Researcher: What is the target, and where is its site?

Modeller: It is a DUF4890 domain-containing protein from Sphingobacterium, possibly just one domain. The site spans a loop and its flanking helices. All structures and outcomes here are computed predictions, not measurements.

Researcher: Here are the sequences, numbered sequentially along each chain.

Target: MKKALITTAFTLLLSLSLFAQTKPKGIFLHHTKVMDALNMTPEQRTKIIEIRKATDVKVITEDASLSEAEKKKAMTAMYRKRTKEQHEVLTEEQLKKLKQMQADAKKEN

Starting antibody Fv: VH: EVKLQESGPSLVKPSQTLSLTCSVTGDSVTSDNWSWIRQFPGNRLEYMGFVNKDGKAYYNPSLKSRISITRDTSKNQYYLDLNSVTTEDTAVYYCANLSSGYWGQGTTVTVSS VL: DIELTQSPATLSVTPGNSVSISCRASQSVANYYGIEMFFWYQQKSHESPRLLIKYANELESGIPSRFSGSGSGTDFTLSINSVETEDLAVYFCQQADKFLRTFGGGTKLEIK

Predicted complex (target, then binder):
Amino acid sequence: MKKALITTAFTLLLSLSLFAQTKPKGIFLHHTKVMDALNMTPEQRTKIIEIRKATDVKVITEDASLSEAEKKKAMTAMYRKRTKEQHEVLTEEQLKKLKQMQADAKKEN
Amino acid sequence: EVKLQESGPSLVKPSQTLSLTCSVTGDSVTSDNWSWIRQFPGNRLEYMGFVNKDGKAYYNPSLKSRISITRDTSKNQYYLDLNSVTTEDTAVYYCANLSSGYWGQGTTVTVSS
Amino acid sequence: DIELTQSPATLSVTPGNSVSISCRASQSVANYYGIEMFFWYQQKSHESPRLLIKYANELESGIPSRFSGSGSGTDFTLSINSVETEDLAVYFCQQADKFLRTFGGGTKLEIK
């Protein structure tokens, strides 16, 4: 019974989710806390937001010509483009700190 | 596993409407784009159109005045209607989900008086 | 409307040899997102087409590794290394730019 397996996993996840509810899910460059932590300049903050707007996946999810598999592939490509361009806005020091923040967030999962 | 199966008449007279049904199992017709393709004698494949996950249909411009693709979500089926057929519409008709590579077995339709 | 020109129309090969099939698009098949919307199919006698290669160079699950795809923009190639007798089929290229999909005219692979 597939429902019994889901119920067992749910019970285990409930105890883990109480622990996990205190942890951030990811490090996003457009979040003010992340921008502050990296000491981004106003110029950098503007570029980060502009890149996010230019790489919005809504244009993909609303594209009626794409199959669901094609949407998934296009979204992966768009996120890769966003990450590449946003990382190019950062100094080497900021990028190093970002990677440390991401590593620390992974450990807490 | 997704399976598609075409059904409908094998013989249609000129000027009539060709109507085919595709029955889908293992997935929902609301989950993706669902296509009709035909193959003429001599192997040439022609994409006819599709119905998307929201039920909107899109057609090959060469057929647009004659074609209708619709669906019935409760039966998990989608349909091809091709109006005003001629002998040039004689072909094997396939339903398919092209992104996943699942095709029906095909149904031969002959247009003859 | 993107036209696909396949060559050759017929190809005869001795088992164990390698072959290539060419497909040329009348314009680029990369979409806004930079993805080559280009596919290869195999159709054996009395069967429906079977997907071999997706997005120009990605081998579909369950397809033997002797099949490979390459190319970008307007020029694409399907390669079959060490052809086997079971590879007797017609091979089609297909593009999927926007709402209209088009197919190449097919290449019949014959076994000598």

With antibody residues marked VH or VL and target residues unmarked, what does a round of VH Asp32Ser, VH Tyr58Met and VL Ala96Ser do?

Modeller: Predicted binding is far weaker, with no reliable placement on the target. Previously VH Asp32 hydrogen-bonded to the Glu68 backbone and VH Tyr58 rested against Ala64; either loss could matter.

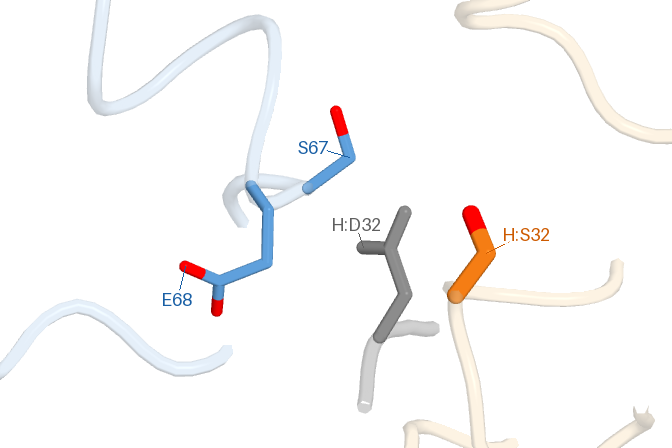
VH Asp32Ser near Ser67 and Glu68, with the old side chain gray, the new orange and the target blue. Here and below, any dashes link polar atoms that lie close in one sampled model; the discussion ignores those that don't recur across predictions.

Researcher: And VH Asn33Phe with VL Lys98Thr?

Modeller: Predicted binding is essentially unchanged. VH Phe33 lies against Leu66 and Ser67, which asparagine only grazed, but VH Tyr58 leaves Ala64, perhaps offsetting that. Neither substitution is kept.

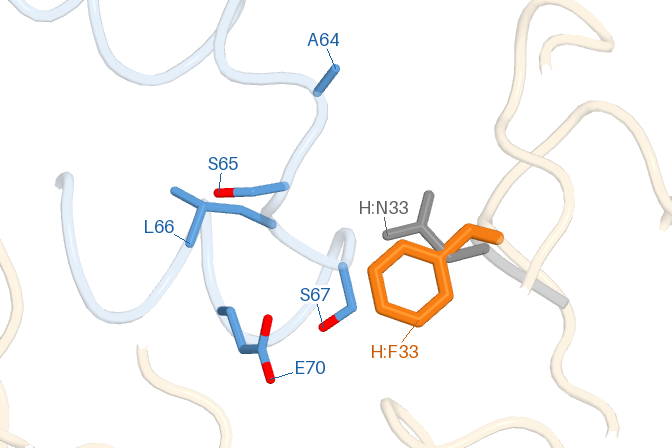
VH Asn33Phe beside target residues 64–67 and Glu70.

Researcher: What about VH Asn52Lys, VL Tyr33Arg and VL Lys98Ser?

Modeller: The predicted effect is strongly negative, leaving no dependable complex. VL Tyr33 covered Ile60, Leu66, Ala74 and Met78, a nonpolar patch that probably suits charged arginine poorly.

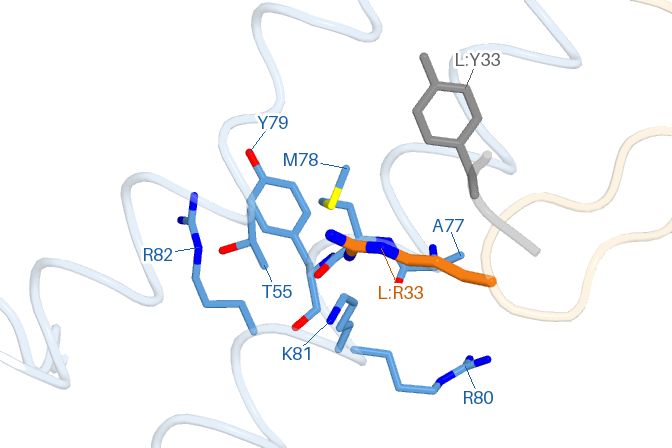
VL Tyr33Arg overlaid on the earlier pose, near Thr55 and target residues 77–82.

Researcher: VH Asp32Ile, Asn33Val and Phe50Met together?

Modeller: Predicted binding is much weaker, and the placement uncertain. Nonpolar side chains replace two polar ones in CDR-H1, possibly costing the hydrogen bond to Glu68.

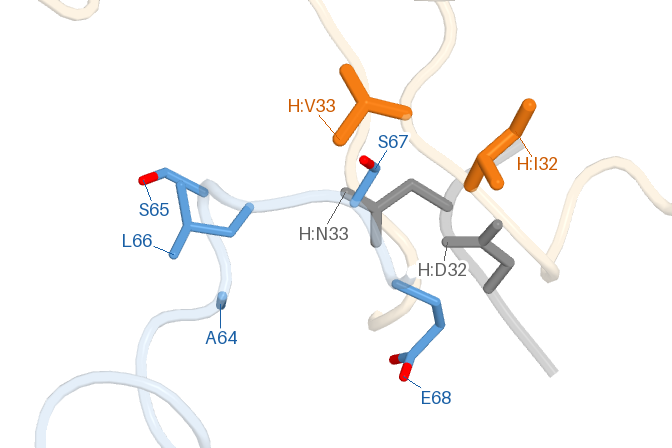
VH Asp32Ile and Asn33Val beside target residues 64–68.

Researcher: How do VL Tyr33Ile and Arg101Asn fare?

Modeller: The predicted effect is negative. VL Ile33 touches Ala74, Ala77 and Met78 but gives up Ile60, Leu66 and the hydrogen bond to Asp63. Neutral VL Asn101 cannot keep the CDR-L3 salt bridge with Glu70.

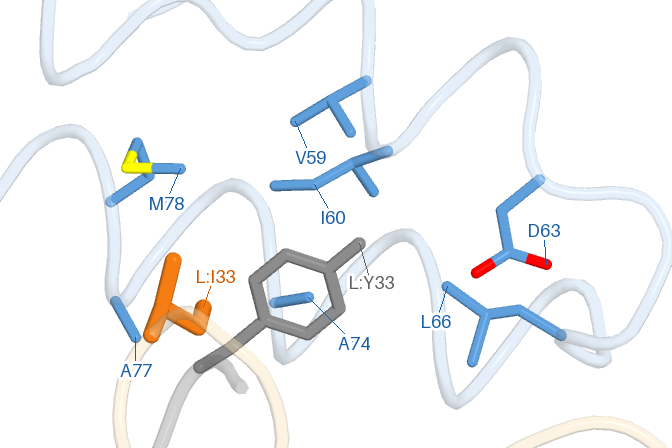
VL Tyr33Ile with Ile60, Asp63, Ala74 and Met78.

Researcher: What follows from VH Asp32Lys, Phe50Asn and Lys53Asn?

Modeller: Far weaker predicted binding, without a trustworthy complex. Lysine removes the like-charge pairing of VH Asp32 and Glu68, but VH Lys53, that glutamate's salt-bridge partner, disappears too.

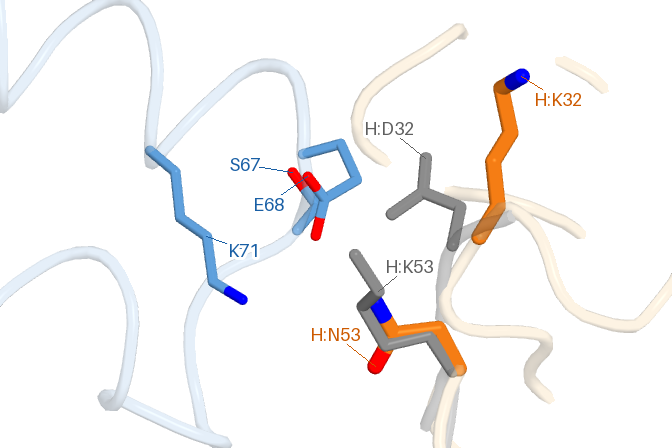
VH Asp32Lys and Lys53Asn overlaid on the earlier pose, near Ser67, Glu68 and Lys71.

Researcher: And VH Phe50Ile, VH Tyr58Phe and VL Tyr33Trp?

Modeller: The predicted effect is neutral, so the start remains the working design. VH Phe58 still meets Ala64 without a hydroxyl. VL Trp33 holds Ile60 and Met78, trading Asp63, Leu66 and Ala74 for Thr55 and Lys81, so another ring seems tolerable.

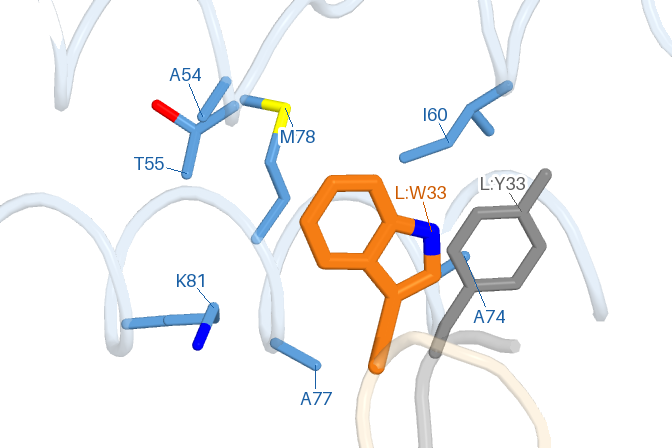
VL Tyr33Trp with Thr55, Ile60, Met78 and Lys81.

Researcher: What about VH Asn33Arg, VL Tyr33Leu and VL Phe39Leu?

Modeller: Predicted binding is much weaker, with no credible arrangement. Leucine may cover the patch around Met78 less well than tyrosine, though long VH Arg33 could instead crowd the target loop.

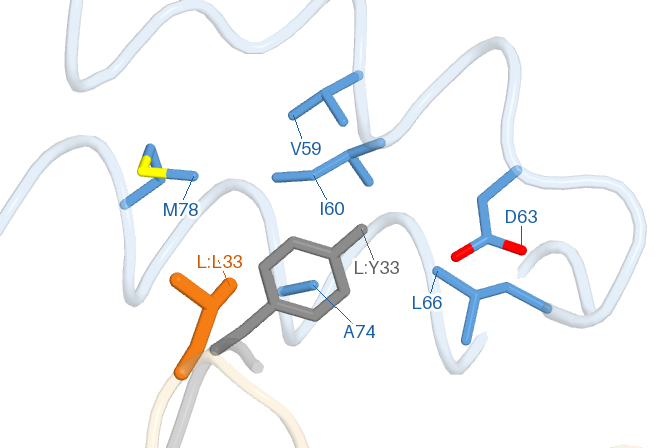
VL Tyr33Leu overlaid on the earlier pose, near Ile60, Leu66, Ala74 and Met78.

Researcher: VH Asn33Ile with VL Arg101Tyr?

Modeller: A large negative effect is predicted, and the complex is unresolved. Tyrosine cannot form the Glu70 salt bridge, and branched isoleucine may fit the target loop badly.

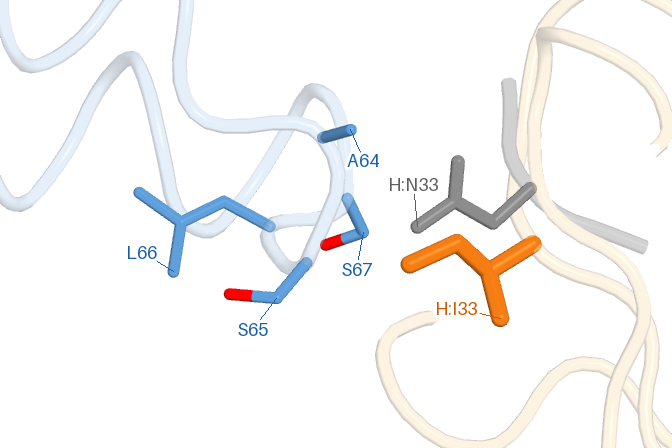
VH Asn33Ile beside target residues 64–67.

Researcher: How about VH Asn33His, VL Tyr55Asp and VL Lys98Gly?

Modeller: Predicted binding is stronger, making this the working design. VH His33 settles against Leu66 and Ser67 and, unlike phenylalanine, hydrogen-bonds to the Leu66 backbone. VL Asp55, in CDR-L2, gives up Glu70 but forms a salt bridge with Lys73. VL Tyr32 takes over the Asp63 hydrogen bond from VL Tyr33, while VH Lys53 loses its salt bridge. No substitution can take sole credit.

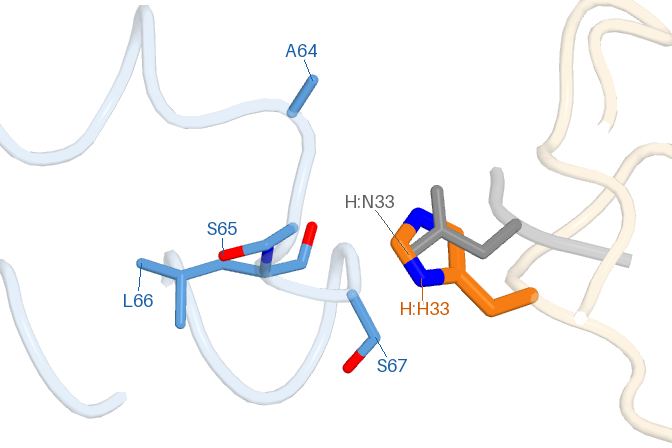
VH Asn33His beside target residues 64–67.

Researcher: What do VH Ser99Asn and VL Gly98Lys do?

Modeller: The predicted effect is sharply negative, with no reliable placement. VH Ser99, in CDR-H3, hydrogen-bonded to Ser67 and touched Glu70; asparagine may be too large there. The lysine merely restores a starting residue.

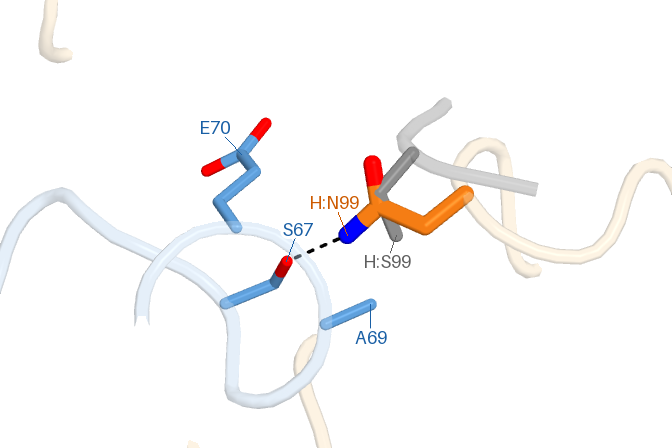
VH Ser99Asn near Ser67, Ala69 and Glu70.

Researcher: And VH Ser99Ala, VL Asp55Tyr and VL Phe99Asn?

Modeller: The predicted effect is positive, and all three join the working design. VH Ala99 keeps Glu70 without the Ser67 hydrogen bond, suggesting that smallness matters more than polarity. VL Tyr55 again spans Glu70 and Lys73, so the aspartate's salt bridge appears dispensable. VL Asn99 keeps Ser65 but releases Ala64. New backbone hydrogen bonds, from VH Asp32 to Ala69 and VL Arg101 to Ser65, may explain the gain.

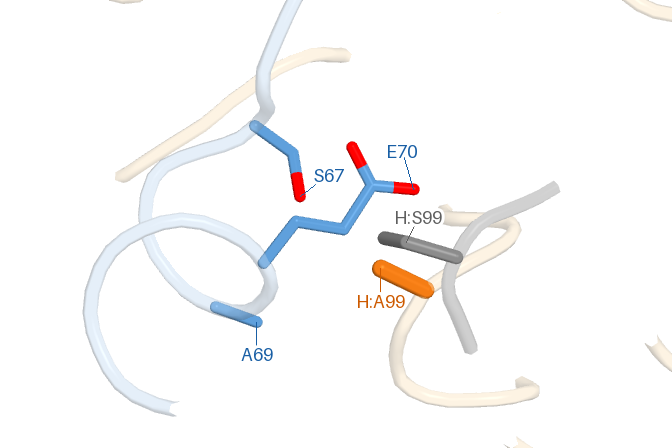
VH Ser99Ala near Ser67, Ala69 and Glu70.

Researcher: VH Asp32Thr with VL Tyr32Phe?

Modeller: Predicted binding is weaker. VH Thr32 only brushes the target, losing the backbone hydrogen bonds to Glu68 and Ala69. VL Phe32 still covers Leu66 and Ala74 but lacks the hydroxyl for Asp63.

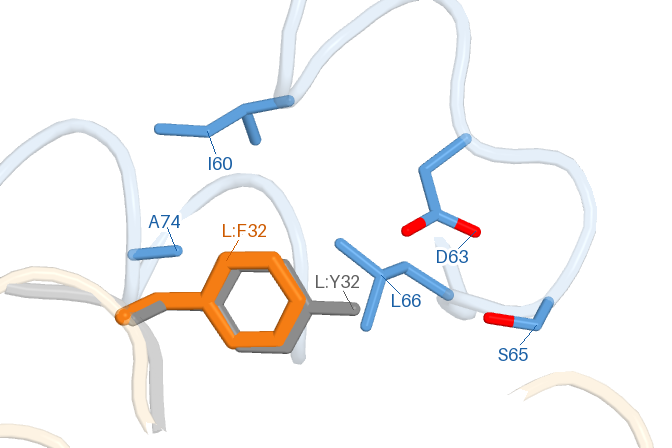
VL Tyr32Phe with Asp63, Leu66 and Ala74.

Researcher: What of VH Asp32Arg, VL Tyr32Trp and VL Gly98Leu?

Modeller: Predicted binding is far weaker, and no convincing complex emerges. The same hydrogen-bonding residues are replaced, and every new side chain is larger, so crowding may contribute.

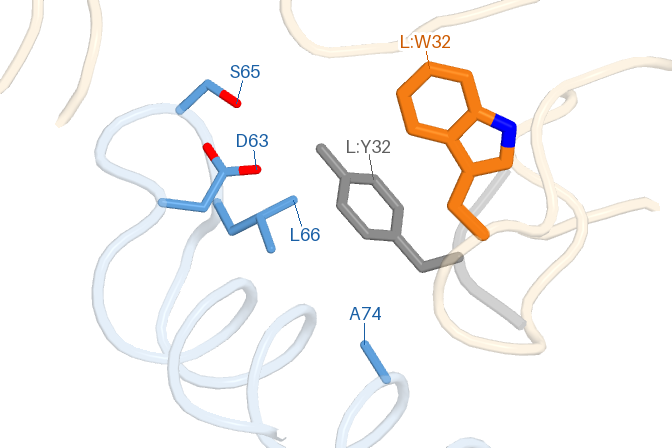
VL Tyr32Trp near Asp63, Ser65, Leu66 and Ala74.

Researcher: And VL Tyr33Phe with VL Ala96Leu?

Modeller: The predicted effect is positive, and both are kept. Like tyrosine in the working design, VL Phe33 covers Thr55, Ile60, Ala77, Met78 and Lys81; the hydroxyl seems spare now that VL Tyr32 engages Asp63. VL Leu96 reaches Ser65, where alanine had no consistent contact, and VH Tyr58 meets Ala64. Their separate contributions are unknown.

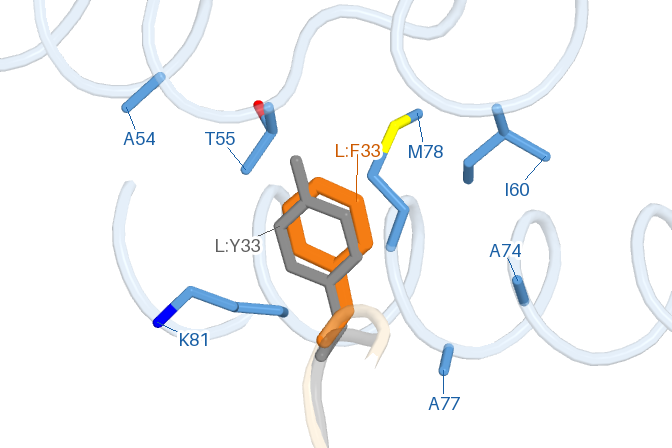
VL Tyr33Phe with Thr55, Ile60, Ala77, Met78 and Lys81.

Researcher: Which design is best overall?

Modeller: This one, with a confidently modelled interface and much stronger predicted binding than the start. It carries VH Asn33His and Ser99Ala, plus VL Tyr33Phe, Ala96Leu, Lys98Gly and Phe99Asn.

Final design: VH: EVKLQESGPSLVKPSQTLSLTCSVTGDSVTSDHWSWIRQFPGNRLEYMGFVNKDGKAYYNPSLKSRISITRDTSKNQYYLDLNSVTTEDTAVYYCANLASGYWGQGTTVTVSS VL: DIELTQSPATLSVTPGNSVSISCRASQSVANYFGIEMFFWYQQKSHESPRLLIKYANELESGIPSRFSGSGSGTDFTLSINSVETEDLAVYFCQQLDGNLRTFGGGTKLEIK

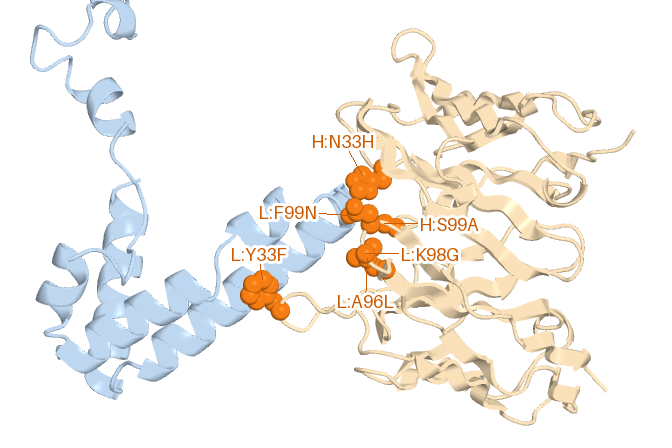
The final complex, with the target pale blue, the binder pale orange and side chains differing from the start as orange spheres.

Researcher: So what does this target want?

Modeller: The predictions favor an aromatic ring at VL position 33 over Ile60 and Met78, and VL Tyr32 hydrogen-bonding to Asp63. They favor VH Asp32 and His33 gripping the backbone from Leu66 to Ala69, with a small residue at VH position 99 and leucine at VL position 96. VL Arg101 pairs with Glu70 and VL Glu58 with Lys73, while VL Tyr55 spans both target residues.

They argue against replacing VH Asp32 or VL Arg101, putting nonaromatic residues at VL position 33, or using valine, isoleucine or arginine at VH position 33. Since substitutions always came in groups, each preference is an inference.